User: The target is a LysR family transcriptional regulator from Gammaproteobacteria, possibly just one domain of it, and the binder is a nanobody, numbered sequentially along the chain.
Target sequence: MRGLDYRWIEALDSVVSKGSFERAAEQLFISQSAVSQRIKQLEKYLAQPVLIREQPPRPTLVGKKLLGLYRRVCVI
Starting nanobody: QVQLVESGGGLVQPGGSLRLSCAASGIDISGDAMGWYRQAPGKQRELVARSIQDILTIYADSVKGRFTISRDNDKSTVYLQMNSLKPEDTAVYYCNIVRQPYPDAPLEESWGQGTQVTVSS

Here is the predicted structure of the unmutated complex.
């Protein structure tokens, strides 16, 4: 499927839900650098940051909107 | 590789309106992120509005409520309706597309050549 790769959003969701890049990487069975790269691709596609890098990481307003859409699709 | 052609710019008085168009010849844009940036003399290029396929739109705070981005996927065209224009909206407006050409490919970005919008009394 061309377009918005759900794995980029999955990486964002995992970082926010698990509270760190390390735990997100463990959940997704990929490296921390791969988690970071997926989030960077998402930010390039959106032309907006999606994550505030603090402890714990928090989503930006755009990140929150996108996660809301993503989680509704995953429930349905 | 993708050719983007902007049109609709011009000179308008404060409070006026303009509608910009960006045609992406020969491609299906339904899976792409497309948007408008602007650059005033001596300033950095800034995002104005972005359409993420048909699922999400993003606006700069300075244009919310005045500008509307829309798309017509059948015509491979994105529009920016600019209302209540102010002198600070004066800039060259650039159309932009970001796309993943095939699964797992790196994102590709393309720009139009720009169209001048001037808001002056």
């Amino acid at each position: 499927m061309r377009g918005l790769d759900y794995r980029w959003i999955e990486a964002l969701d995992s970082v926010v839900s698990k509270g760190s890049f390390e735990r997100a990487a463990e959940q997704l069975f990929i490296s921390q650098s791969a988690v970071s790269q997926r989030i960077k691709q998402l930010e390039k596609y959106l032309a907006q940051p999606v994550l505030i890098r603090e402890q714990p990481p928090r989503p930006t307003l755009v990140g929150k909107k996108l996660l809301g859409l993503y989680r509704r699709v995953c429930v349905i | 590789q993708v050719q983007l052609v902007e049109s609709g710019g011009g000179l308008v008085q404060p409070g006026g309106s303009l509608r910009l168009s960006c045609a992406a010849s020969g491609i299906d844009i339904s899976g792409d992120a497309m948007g408008w940036y602007r650059q005033a003399p001596g300033k950095q290029r800034e995002l104005v509005a972005r359409s993420i396929q048909d699922i999400l739109t993003i606006y700069a705070d300075s244009v919310k409520g005045r500008f509307t981005i829309s798309r017509d996927n059948d015509k491979s065209t994105v529009y920016l309706q600019m209302n209540s224009l102010k002198p600070e909206d004066t800039a060259v407006y650039y159309c932009n597309i970001v796309r993943q050409p095939y699964p797992d490919a790196p994102l590709e970005e393309s720009w139009g050549q720009g169209t001048q919008v001037t808001v002056s009394s």
Everything here is computed: a structure prediction model supplies the poses, and its interface score, not an assay, decides each outcome. First, P101D. Pro101 sits in CDR3 and only grazes the target's Arg2. Does this candidate lose or gain affinity relative to the incumbent, the starting design?

Reply: Neither loss nor gain is predicted, so the incumbent stays. Asp101 makes no steady contact with the target. Its charge could in principle suit Arg2, but the model shows no pairing, and probably little changes because little was there.

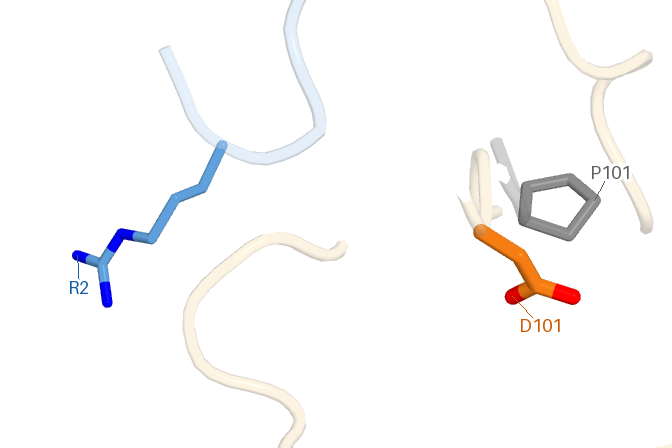
P101D in CDR3, with the old side chain gray, the new one orange and the target's Arg2 blue. These views use one predicted model apiece and draw its polar contacts as dashes; the text goes by what most predictions agree on, which may be fewer bonds.

User: Next, I58S. Ile58, in CDR2, packs against the target's Gln48. What is the consequence for target engagement?

Reply: Probably weaker engagement, by a plain margin, and the substitution is dropped. The model can't place this candidate with confidence, so there are no new contacts to read. A likely reason is that serine is too small and polar to replace isoleucine's greasy surface.

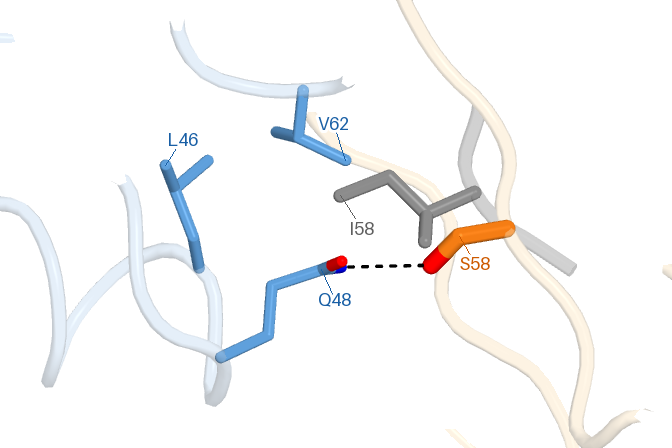
I58S in CDR2, beside the target's Leu46, Gln48 and Val62.

User: Good or bad for binding: L56F with Q100N? Leu56, in CDR2, has no steady contact, while Gln100, in CDR3, packs on the target's Trp8.

Reply: Good, by prediction, and both substitutions are carried forward. Phe56 now packs on the target's Lys65 and Leu66. Asn100 keeps Trp8, packs on Gly3, and hydrogen-bonds through its side chain to Gly3's backbone; its own backbone also bonds to that of Arg2. The added contacts fit the gain, but the pair doesn't show which substitution matters.

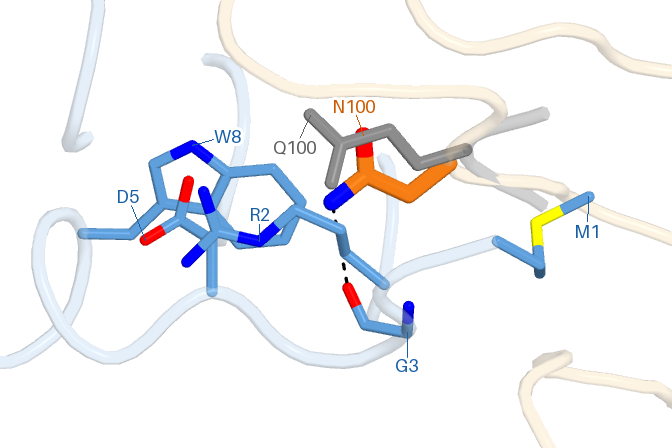
Q100N in CDR3, among the target's Met1, Arg2, Gly3, Asp5 and Trp8.

User: On that new incumbent, A105G. Ala105, in CDR3, just brushes the target's Gln41. Does the binder attach better than before?

Reply: Yes, it is predicted to attach better, and Gly105 is kept. The contacts don't explain why: Gly105 brushes Gln41 just as alanine did, and several contacts elsewhere disappear, including Phe56 on Lys65.

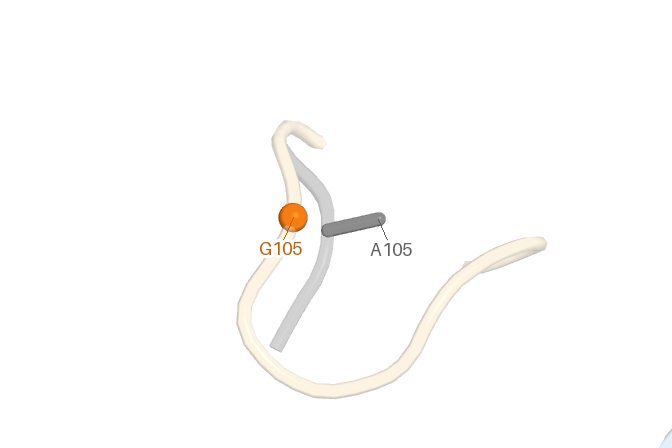
A105G in CDR3, where no target residue is close enough to be drawn.

User: Now L107P. Leu107, in CDR3, packs on the target's Trp8, Lys44 and Tyr45. Will the target be bound less tightly?

Reply: Yes, less tightly, according to the prediction, so Leu107 stays. Pro107 packs on Trp8 and Gln41, and its backbone bonds to Lys44, but the packing on Lys44 and Tyr45 is gone. Proline's smaller, more rigid side chain probably fills this greasy spot less well.

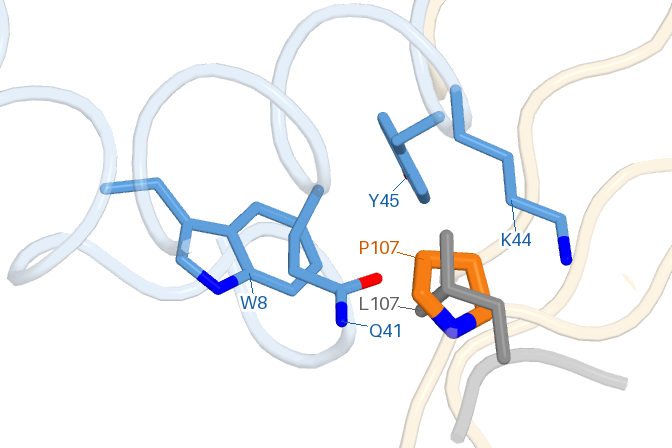
L107P in CDR3, facing the target's Trp8, Gln41, Lys44 and Tyr45.

User: G31N with Q53E: does the candidate lose or gain affinity? Gly31, in CDR1, bonds to the target's Tyr45 through its backbone; Gln53, in CDR2, hydrogen-bonds to Tyr45 too.

Reply: It is predicted to gain affinity, and both join the incumbent. Glu53 keeps the Tyr45 bond and adds a salt bridge with Arg2 and a hydrogen bond to Leu4's backbone. Asn31 keeps its backbone bond and reaches Met1 and Arg2. Glutamate's negative charge plausibly suits Arg2, though the pair doesn't separate the two effects.

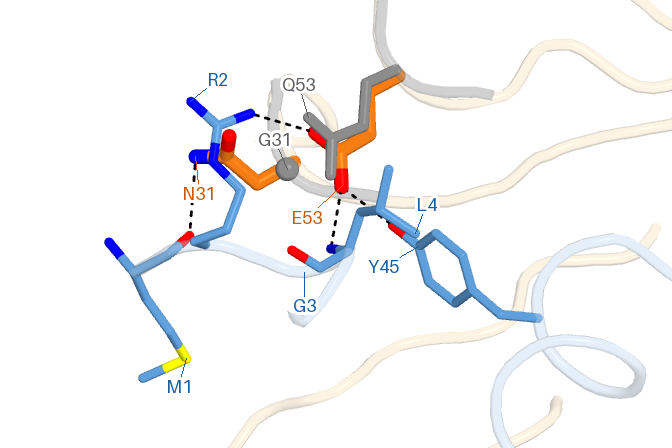
G31N and Q53E, near the target's Met1, Arg2, Gly3, Leu4 and Tyr45.

User: What if that glutamate is reversed in charge, E53R? Glu53 now holds the contacts with Arg2, Leu4 and Tyr45 you just described. What happens to target engagement?

Reply: Probably much weaker engagement; Glu53 stays. Arg53 makes only a faint contact with the target's Tyr6, and Asn31 loses Met1 and Arg2 as well. The likely cause is like charge: an arginine here would be repelled by the target's Arg2.

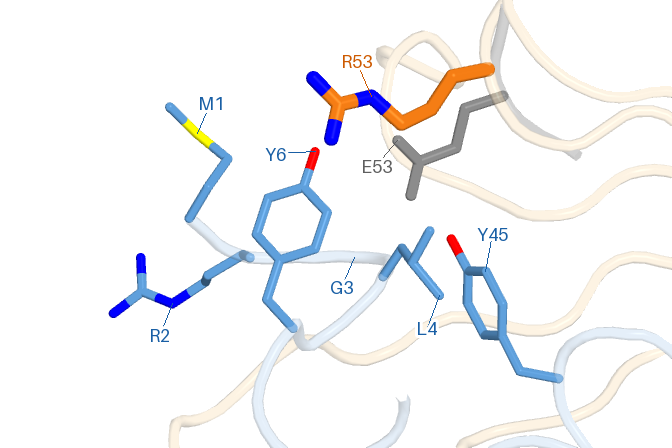
E53R in CDR2, with the target's Met1, Arg2, Gly3, Leu4, Tyr6 and Tyr45.

User: Good or bad for binding: Y102R with P106T? Both are in CDR3. Tyr102 has no steady contact, and Pro106 barely reaches the target's Gln41.

Reply: Neither good nor bad, by prediction, and the incumbent is unchanged. Neither new residue makes a steady contact. Nearby, Asp104 loses its salt bridge with the target's Arg7, yet the predicted result hardly moves, perhaps because both substituted positions lie at the edge of the interface.

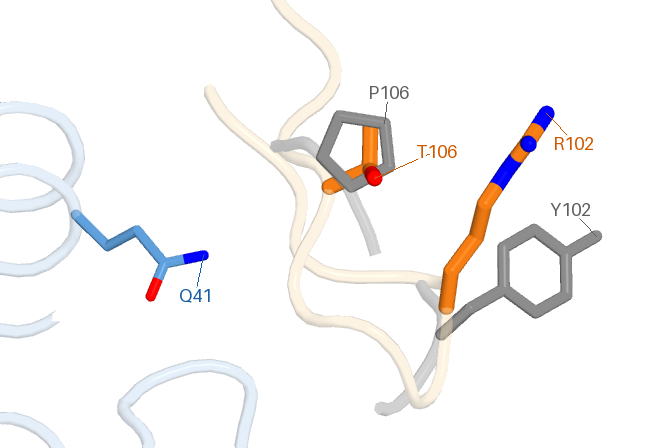
Y102R and P106T in CDR3, near the target's Gln41.

User: N100S, then. Asn100 packs on the target's Gly3 and Trp8, and its side chain bonds to Gly3's backbone. Does the binder attach better?

Reply: No, it is predicted to attach far less well, and Asn100 stays. Ser100 still packs on Gly3 and makes backbone bonds with Arg2 and Gly3, but Trp8 and the side-chain bond are lost. Glu53 also loses its salt bridge with Arg2. Serine is probably too short to do asparagine's job.

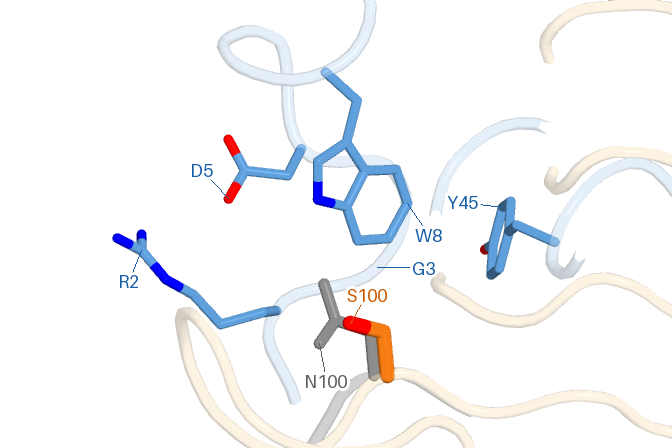
N100S in CDR3, with the target's Arg2, Gly3, Asp5, Trp8 and Tyr45.

User: I58L with L107V. Ile58 packs on the target's Leu46 and Gln48, and Leu107 on Trp8, Gln41, Lys44 and Tyr45. Is the target bound less tightly?

Reply: Yes, less tightly, the model predicts, so neither is adopted. Leu58 shifts to Val62, while Val107 keeps Trp8 and Lys44 but loses its packing on Tyr45. Valine's smaller side chain may cover less, but the two effects can't be separated.

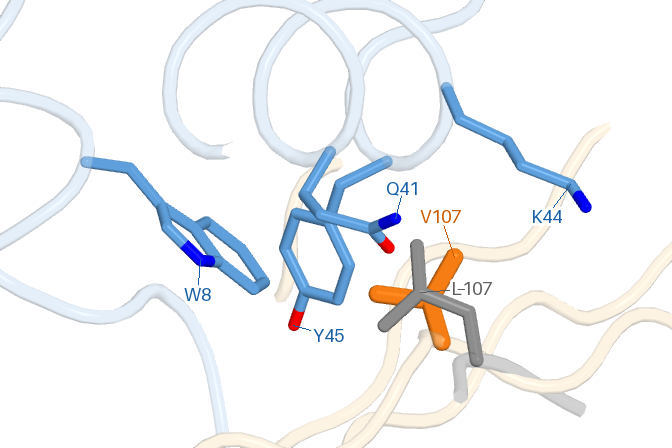
L107V in CDR3, against the target's Trp8, Gln41, Lys44 and Tyr45.

User: Back to position 100 with N100Q, which replaces the asparagine that touches Gly3 and Trp8. Does it lose or gain affinity?

Reply: It loses affinity, by a large predicted margin, and the incumbent stands. Gln100 still packs on Trp8 but gives up both the packing on Gly3 and the bond to its backbone. The longer side chain probably doesn't fit the same spot. In this context, then, asparagine itself is favored over the original glutamine.

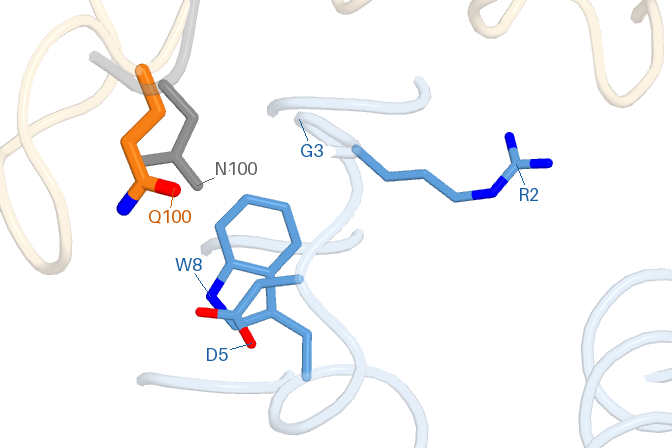
N100Q in CDR3, beside the target's Arg2, Gly3, Asp5 and Trp8.

User: F56L with Y102S. Phe56 packs on the target's Leu46 and Leu66; Tyr102 still touches nothing steadily. What is the consequence for engagement?

Reply: Probably stronger engagement, and both are carried forward, which returns position 56 to its starting leucine. The contacts don't account for it: Leu56 merely grazes Leu66, and Ser102 has no steady contact. Nor can the gain be assigned to either substitution.

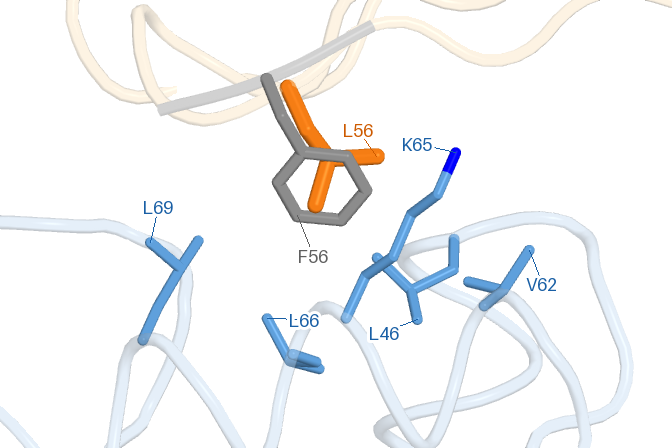
F56L in CDR2, near the target's Leu46, Val62, Lys65, Leu66 and Leu69.

User: Good or bad: I58Q with D104Q? Ile58 packs on Leu46 and Gln48. Asp104, in CDR3, forms a salt bridge with the target's Arg7 but sits close to its like-charged Asp5.

Reply: Bad, and by a wide predicted margin; both are rejected. Gln58 only skims Leu46, Gln48 and Val62, and Gln104 barely meets Arg7. Losing greasy packing and a charge pair together is a plausible reason, with the shares unknown.

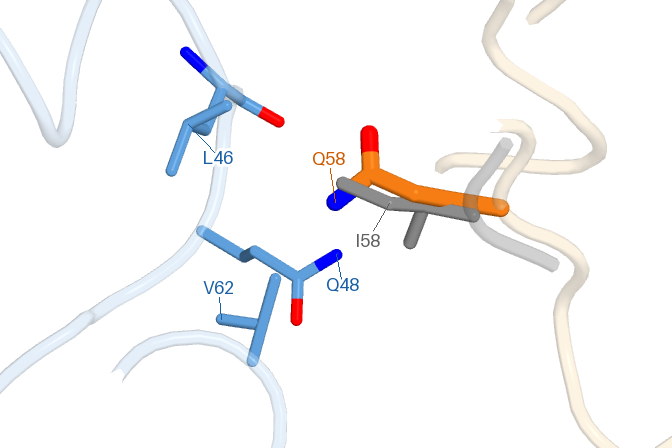
I58Q in CDR2, with the target's Leu46, Gln48 and Val62.

User: A33L. Ala33, in CDR1, packs on the target's Tyr45 and bonds to it through its backbone. Does the binder attach better?

Reply: No, far less well, the prediction says, and Ala33 remains. The model finds no trustworthy pose, so the new contacts are unknown. Leucine may simply be too bulky for this place.

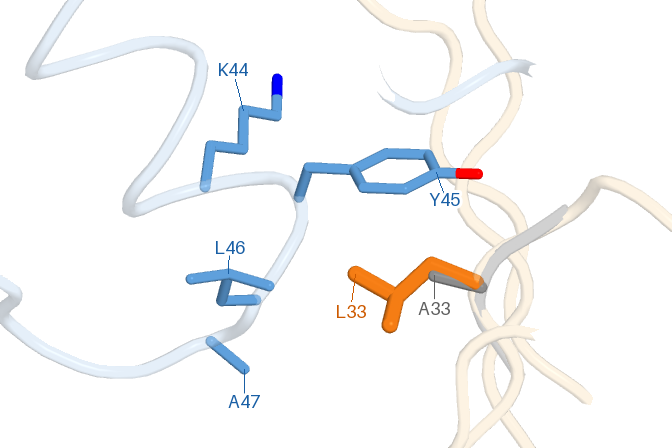
A33L in CDR1, laid onto the earlier design's pose, with the target's Lys44, Tyr45, Leu46 and Ala47.

User: R50M with V98F. Arg50, in CDR2, packs on the target's Leu46 and Ala47, and its side chain bonds to Tyr45's backbone. Val98, in CDR3, packs on Tyr45. Is binding less tight?

Reply: Yes, much less tight by prediction, and the incumbent holds. Again no pose is reliable. Methionine can't replace arginine's charged, hydrogen-bonding end, which may contribute, but phenylalanine's extra size could equally be at fault.

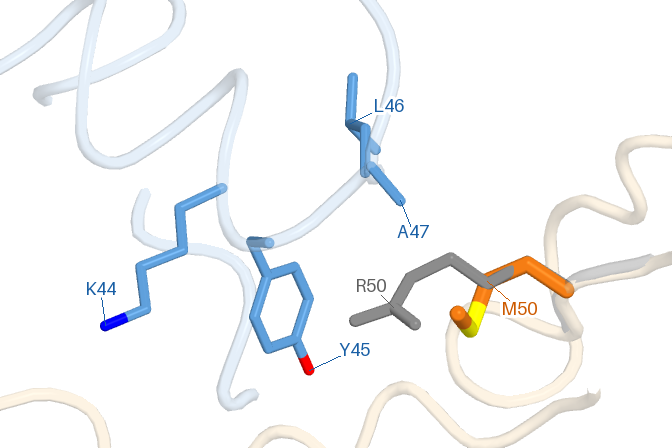
R50M in CDR2, laid onto the earlier design's pose, with the target's Lys44, Tyr45, Leu46 and Ala47.

User: E53G with N100Q. Glu53 engages Arg2, Gly3, Leu4 and Tyr45; Asn100 holds Gly3 and Trp8. Does affinity fall or rise?

Reply: It falls far, in the model's estimate, and neither is kept. Gly53 has no steady contact, and Gln100 retains only Trp8. Glycine has no side chain to pair with Arg2, but N100Q alone already cost a lot, so glycine's own share is unclear.

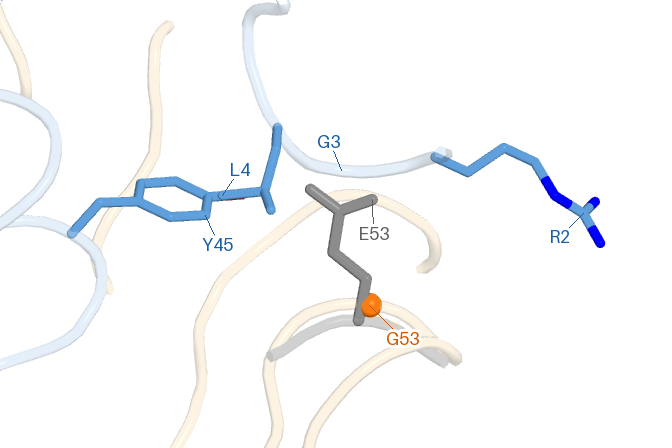
E53G in CDR2, near the target's Arg2, Gly3, Leu4 and Tyr45.

User: A33G with I58Y, where Ala33 meets Tyr45 and Ile58 covers Leu46 and Gln48. What is the effect on engagement?

Reply: Probably weaker engagement, plainly so, and the incumbent stays. Gly33 keeps the backbone bond to Tyr45 but not the packing. Tyr58 packs on Gln48 and Val62 but leaves Leu46. Lost greasy contact at both positions may explain it, without saying which counts more.

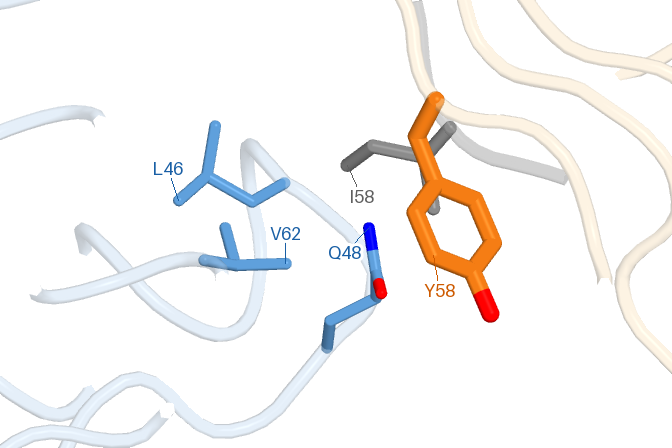
I58Y in CDR2, with the target's Leu46, Gln48 and Val62.

User: Good or bad for binding: A33E with N100L? The old residues contact Tyr45, and Gly3 with Trp8, respectively.

Reply: Bad, with a large predicted loss, so both are discarded. No pose is dependable. Glutamate puts a charge where a small greasy residue sat, and leucine can't form asparagine's side-chain hydrogen bond; either could be responsible.

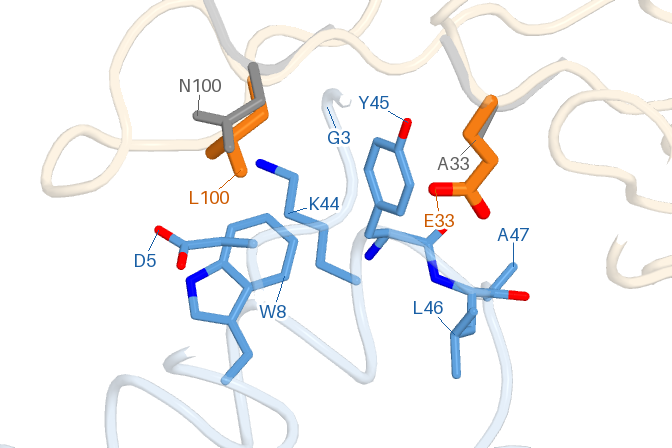
A33E and N100L, laid onto the earlier design's pose, with the target's Gly3, Asp5, Trp8, Lys44, Tyr45, Leu46 and Ala47.

User: I55A with I58M. Ile55, in CDR2, packs on the target's Arg2 and Leu4; Ile58 packs on Leu46 and Gln48. Does the binder attach better than before?

Reply: No, far less well, as predicted, and neither is adopted. Met58 keeps both contacts and adds Val62, but Ala55 touches nothing steadily, and Glu53 loses Arg2. Alanine's small size is a plausible culprit, though the pair leaves this unproven.

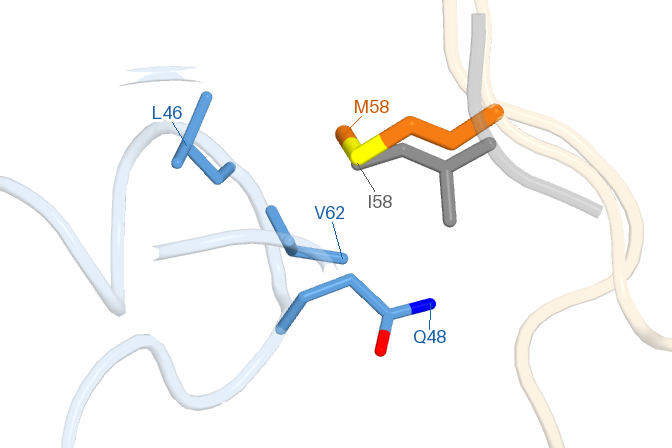
I58M in CDR2, with the target's Leu46, Gln48 and Val62.

User: Which design is best overall, then?

Reply: The one that took in F56L and Y102S. Against the start it carries G31N, Q53E, Q100N, Y102S and A105G, and it is predicted to bind far better.
Final design: QVQLVESGGGLVQPGGSLRLSCAASGIDISNDAMGWYRQAPGKQRELVARSIEDILTIYADSVKGRFTISRDNDKSTVYLQMNSLKPEDTAVYYCNIVRNPSPDGPLEESWGQGTQVTVSS

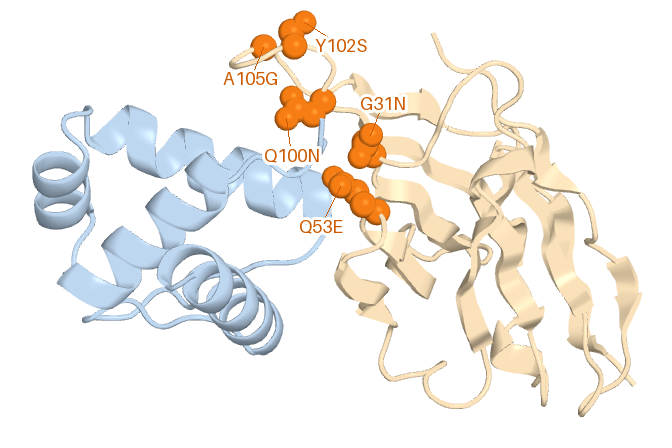
The whole final complex, with the target pale blue, the binder pale orange and the side chains that differ from the start as orange spheres.

User: So what does this target want from a binder?

Reply: The predictions favor matching two neighboring areas. Near the target's Arg2 and Gly3, they favor a negative side chain at position 53, where arginine does badly, and asparagine at 100, where serine and glutamine each fail alone. Asn31 and Ile55 add contacts there, but neither was tested by itself.

Around the target's Tyr45, Leu46 and Gln48, they favor greasy side chains of the right size: alanine at 33, isoleucine at 58 and leucine at 107. Leucine at 33, serine at 58 and proline at 107 each lose alone; the other replacements there also lose, but only in pairs. Arg50 and Val98 look worth keeping, though they were changed only together.

Asp104 is less certain: its salt bridge with Arg7 vanished once at little predicted cost, yet D104Q was part of a large loss. Positions 101, 102 and 106 look tolerant. Gly105 is favored for reasons the contacts don't show. Above all, avoid positive charge facing Arg2, and avoid bulk or charge at position 33.